# An antibody Fv against the small subunit of exodeoxyribonuclease 7

The binder covered a long helical surface of the exodeoxyribonuclease 7 small subunit, running from a stretch rich in lysine and leucine to one dominated by aspartate and glutamine. All structures and binding effects described here were computed, and none was measured in an experiment.

Target sequence: MADKRSGQFEEAMKQLEEIVAKLDSGDANLDEAVELFKKGLALSKKCETLLKAAQDQIDSAMDQDKSAGTNEDLPF

Starting design: VH: EVKLLESGGGLVKPGGSLKLSCTASGIAVSEREMSWVRQIPEKRLEWVASIDEGGSTHYPDSVAGRFTISRDNVRNILYLQMSSLRSEDTALYYCARGSIMVYWGQGTLVTVSS VL: DIVMTQAAFSNPVTLGTSASISCRSTKSLVEEGAVIELYWYLQKPGQSPQLLIYQVSNRHSGVPNRFSSSGSGTDFTLRISRVEAEDVGVYYCAQTSDDRWTFGGGTKLEIK

Numbering is sequential along each chain. Binder residues carry the prefix VH or VL, and unprefixed residues belong to the target. Each variant was built on and compared with the incumbent, the best design so far.

## CDR-H3 and CDR-L1 along the helix

The first variant combined VH G98P/S99G with VL Y54F. VH G98 grazed D56, VH S99 hydrogen-bonded to D56 and rested against K52, and VL Y54 bonded to R5 while covering A53 and Q57. It ranked far worse, with no reliable binding pose. Proline and glycine may have reshaped CDR-H3, and two hydrogen-bonding hydroxyls were also removed.

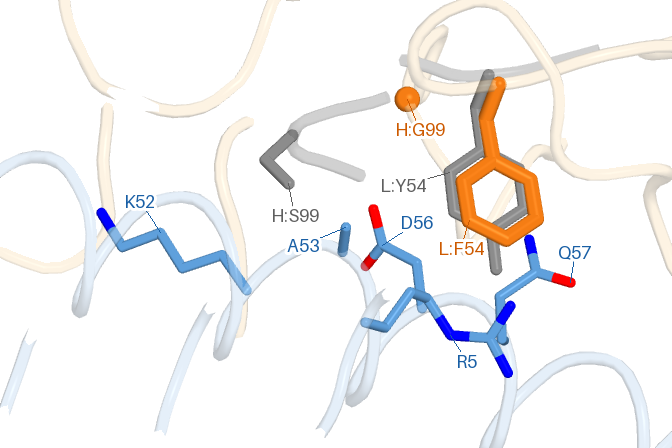
VL Y54F and VH S99G on the earlier pose near R5, K52 and D56, with old side chains gray, new ones orange and target residues blue. Throughout, dashed lines are the polar contacts of just the one model drawn; some don't hold up in repeat predictions, and the text doesn't count them.

VH G98Y with VL A34V/V35F enlarged the glycine beside D56, an alanine skimming K46 and a valine seated against K46, T49 and L50. The predicted loss was large. The Fv could not be placed confidently, perhaps because these sites lacked room for aromatic rings.

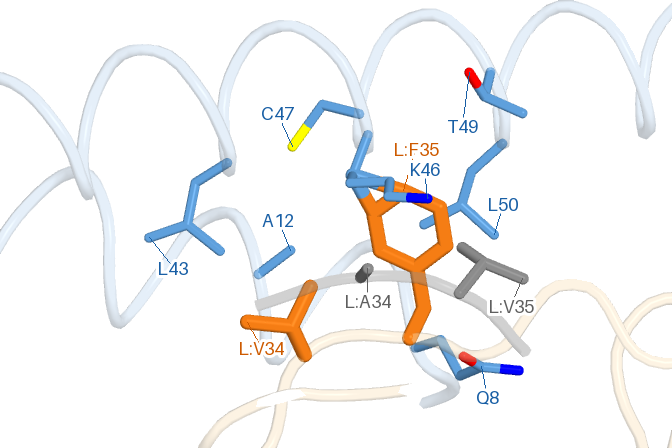
VL A34V/V35F near K46, T49 and L50.

VH S99E with VL G33M/S61H altered the serine bonded to D56, a glycine brushing A42, L43 and K46, and a serine bonded to Q57 and Q64. The ranking was essentially unchanged, and the incumbent stayed. VL M33 reached K39 and L43, and VL H61 added packing against A61 and Q64. VH E99 kept only the backbone bond to D56, which may have offset those additions.

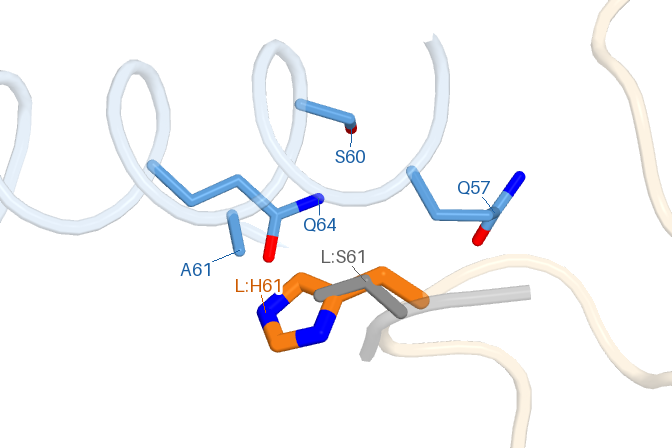
VL S61H beside Q57, A61 and Q64.

VH R32Y/R97P with VL G33R replaced both arginines paired with D59 and the glycine near K46. These mutations were predicted to destabilize the complex severely, and no dependable pose emerged. Lost salt bridges, a proline-constrained loop or repulsion from K46 could each have contributed.

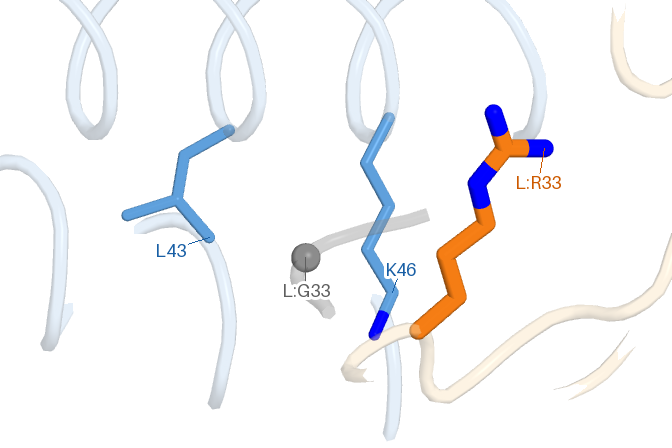
VL G33R on the earlier pose beside L43 and K46.

## The rim and the charge pairs

VH G54R/Y103W with VL G33I changed a glycine without steady contacts, a tyrosine just reaching D59, S60 and D63, and the glycine near L43. The variant ranked better and became the incumbent. VH R54 formed a salt bridge with E48 despite nearby K52, VH W103 lay against D59 and S60, and VL I33 covered K39, A42 and L43. Larger side chains apparently engaged unused surface, although no single mutation could be credited.

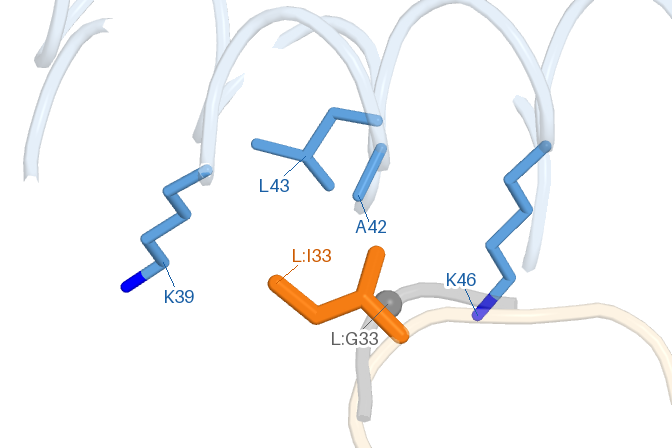
VL G33I beside K39, A42 and L43.

VH R97K with VL A34I/D99E exchanged the salt-bridge partners of D59 and K45 conservatively and enlarged the alanine near K46. The result was a predicted loss. Both bridges persisted and VL I34 made no steady contact, so the contacts offered little explanation.

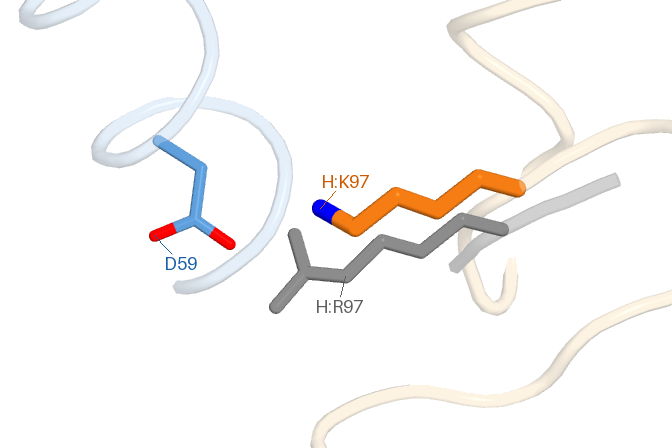
VH R97K beside D59.

VH I100V with VL A34L/R59D shortened the isoleucine against A53 and D56 and changed marginal neighbours of K46 and Q57. The combination was expected to hurt. VH V100 retained its contacts, but VH R54 lost its bridge to E48 and VH S99 a hydrogen bond to D56, suggesting subtly altered seating.

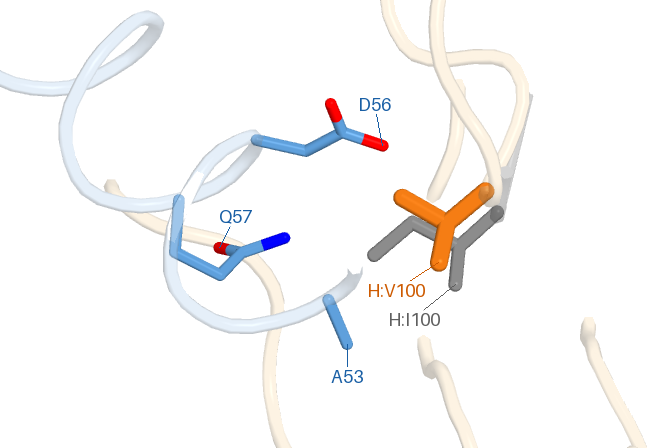
VH I100V beside A53 and D56.

VH A28S/W103Y with VL I33Y changed a noncontacting alanine, the tryptophan on D59 and S60, and the isoleucine on K39, A42 and L43. It ranked about level and was not adopted. VH Y103 traded packing for a hydrogen bond to the D59 backbone, while VL Y33 still covered K39 and L43, plausibly leaving a comparable interface.

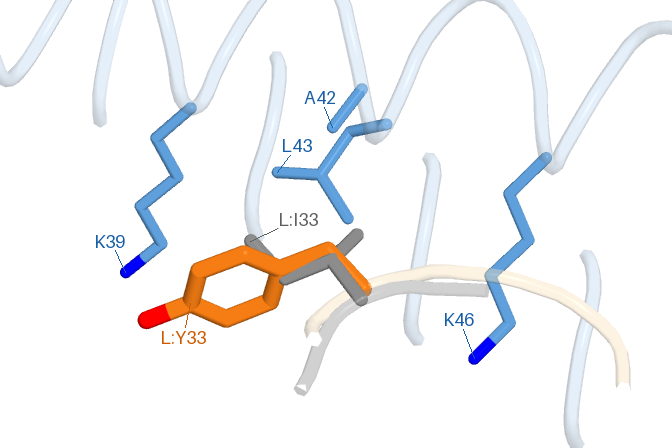
VL I33Y beside K39, A42 and L43.

## The helix centre and CDR-L2

VH R54N with VL Y54H/N58V replaced the arginine paired with E48, the tyrosine on R5, A53 and Q57, and an asparagine grazing R5. A large predicted loss followed. The E48 bridge disappeared, VL H54 held only Q57, and VL V58 scarcely reached it. VH V102 and VL S61 also lost contacts, suggesting that the disruption had spread.

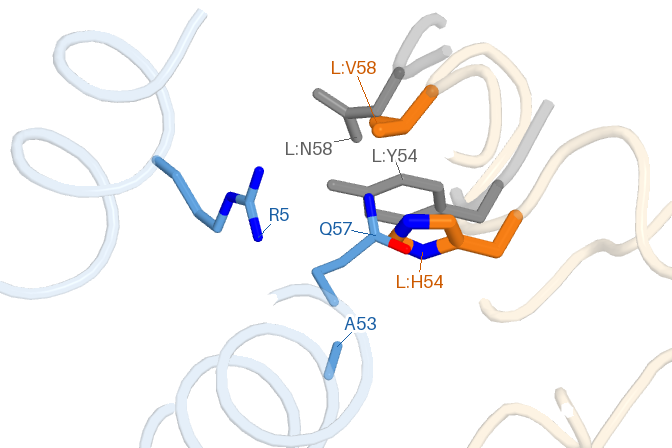
VL Y54H/N58V near R5, A53 and Q57.

VH R32Y/E53Y/S99R replaced the salt-bridge partners of D59 and K52 and the serine bonded to D56. It ranked far worse and yielded no trustworthy pose. Removing two charge pairs while placing arginine beside K52 probably spoiled the electrostatic match.

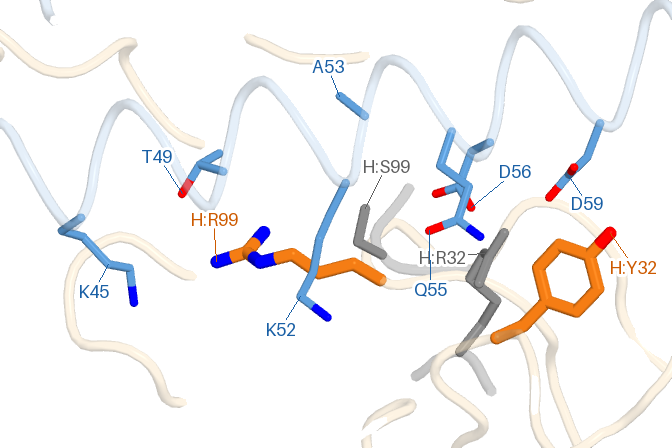
VH R32Y/S99R near K52, D56 and D59.

VH W103Y with VL Y54L/Q55R changed the tryptophan on D59 and S60, the tyrosine over A53 and Q57, and a glutamine skimming T49, L50 and A53. This was expected to hurt badly, and the binding geometry was uncertain. Because VH W103Y had appeared in a neutral variant, the VL mutations were the likelier cause.

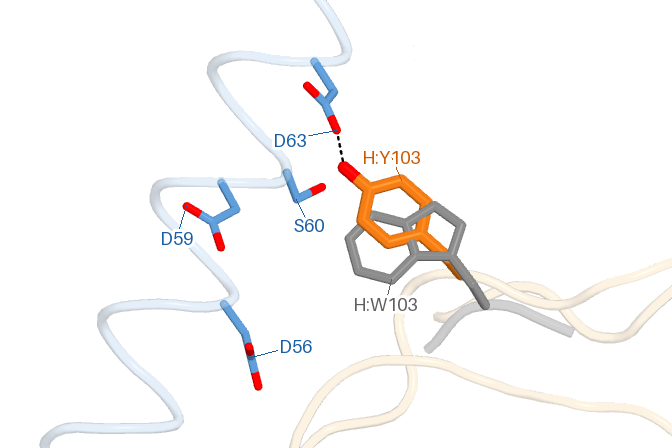
VH W103Y near D59, S60 and D63.

VH R97L/G98S with VL Y54N altered an arginine paired with D59, the glycine beside D56 and the tyrosine over A53. It was predicted to destabilize the complex. VH S98 bonded to D56 and VL N54 to R5 and Q57, but VH L97 made no steady contact, and VH I100 lost its backbone bond to D56. The new polar contacts apparently could not replace the original bridge and packing.

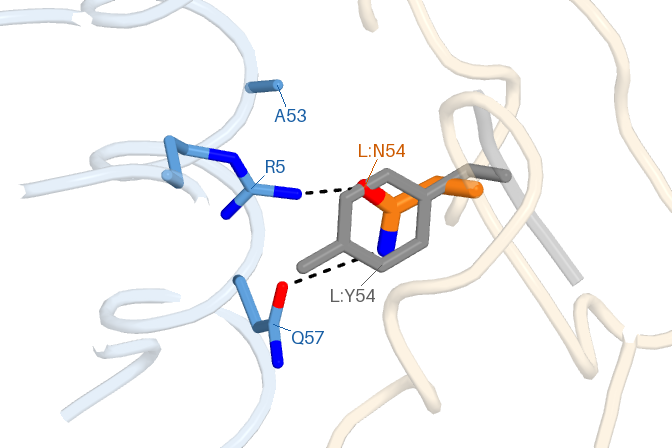
VL Y54N near R5, A53 and Q57.

VH G98R with VL Y54F/N58R changed the same glycine and tyrosine, plus the asparagine near R5. The predicted loss was again large. The pose shifted, VL F54 moved onto D56, Q57 and S60, and VH E53 lost its bridge to K52. The new arginines lay near K52 and R5, so repulsion may have displaced the Fv.

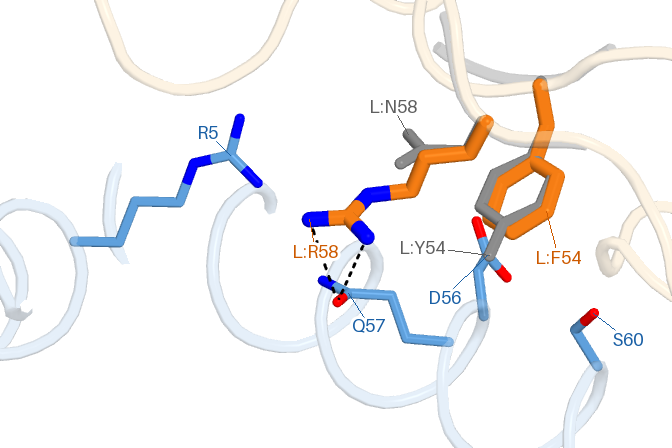
VL Y54F/N58R near R5, D56, Q57 and S60, with the old binder laid onto the new pose.

## The two ends of the helical surface

VH R32I with VL Y54Q/S61Y replaced the arginine on Q55 and D59, the tyrosine over A53, and the serine bonded to Q57 and Q64. It ranked far below the incumbent, without a credible pose. Losing a salt bridge and aromatic packing together was a plausible cause.

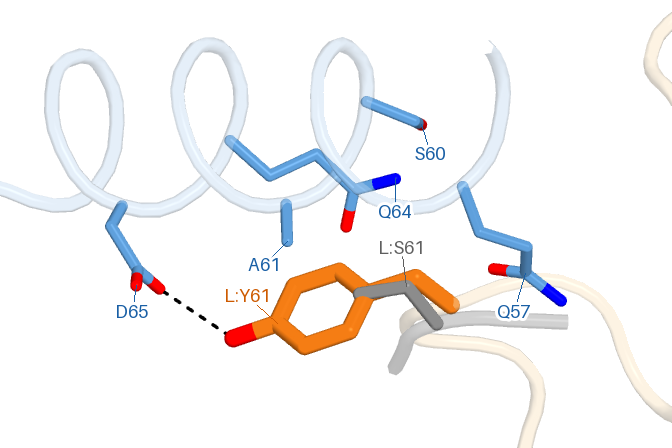
VL S61Y near Q57, A61 and Q64.

VH R97N/G98N with VL S61H changed a partner of D59, the glycine beside D56 and the serine at Q64. This produced a predicted loss. VH N97 bonded to D56 instead of bridging to D59, VH N98 made no steady contact, and VL H61 behaved as in the earlier neutral variant, pointing to the VH mutations.

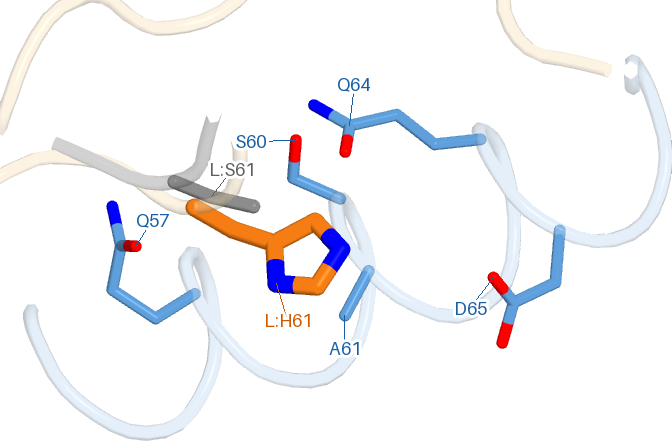
VL S61H near Q57, A61 and Q64.

VH T57I with VL I33Y/I36T changed the isoleucine on K39, A42 and L43 and two residues without steady target contacts. The variant was predicted to stabilize the complex and became the incumbent. VL Y33 lay against K39 and L43, the other two remained out of contact, and VH R97 lost its bridge to D59. These contacts did not explain the gain.

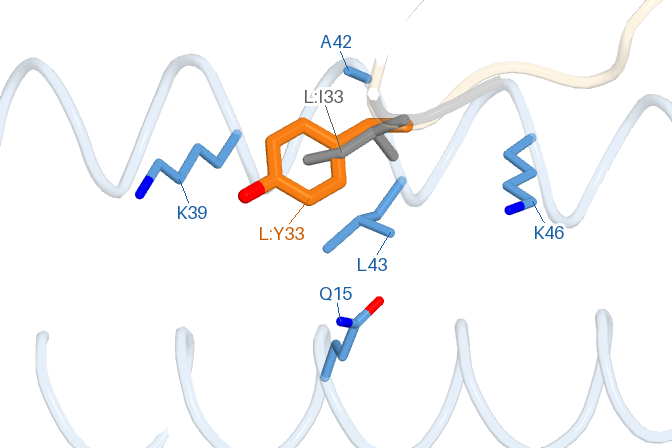
VL I33Y near K39, L43 and K46.

## The interface as a whole

The best design carried VH G54R/T57I/Y103W and VL G33Y/I36T. It ranked far better than the start, with a moderately confident predicted interface.

Final design: VH: EVKLLESGGGLVKPGGSLKLSCTASGIAVSEREMSWVRQIPEKRLEWVASIDERGSIHYPDSVAGRFTISRDNVRNILYLQMSSLRSEDTALYYCARGSIMVWWGQGTLVTVSS VL: DIVMTQAAFSNPVTLGTSASISCRSTKSLVEEYAVTELYWYLQKPGQSPQLLIYQVSNRHSGVPNRFSSSGSGTDFTLRISRVEAEDVGVYYCAQTSDDRWTFGGGTKLEIK

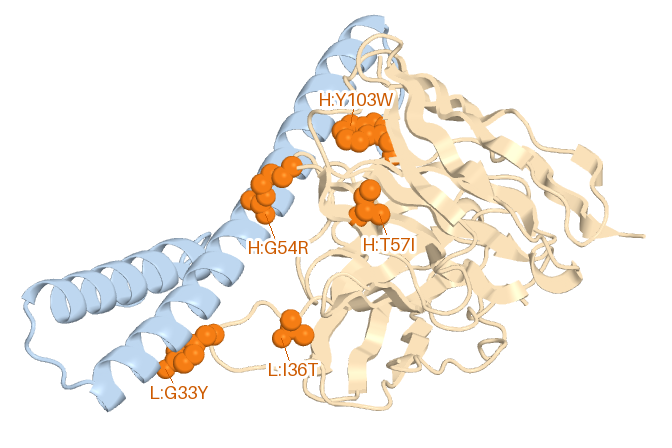
The final complex, with the target pale blue, the binder pale orange and side chains that differ from the start as orange spheres.

The predictions favored a compact CDR-H3 around D56, with VH G98 left small, VH S99 supplying hydrogen bonds, and VH I100 and VH V102 providing aliphatic packing. Complementary charges flanked this centre, pairing VH R32 with D59, VH E53 with K52 and VH R54 with E48. VL Y54 covered A53 and Q57, VL V35 fitted against K46, T49 and L50, and polar VL H60 and VL S61 bonded to the stretch from Q57 to Q64. At the rim, the better designs carried bulky uncharged side chains at VL position 33 and tryptophan at VH position 103.

The predictions disfavored placing arginine at VH position 98 or 99 and replacing VH R32, VH R97, VH G98 or VL Y54. Every such variant ranked worse, although each carried other mutations too.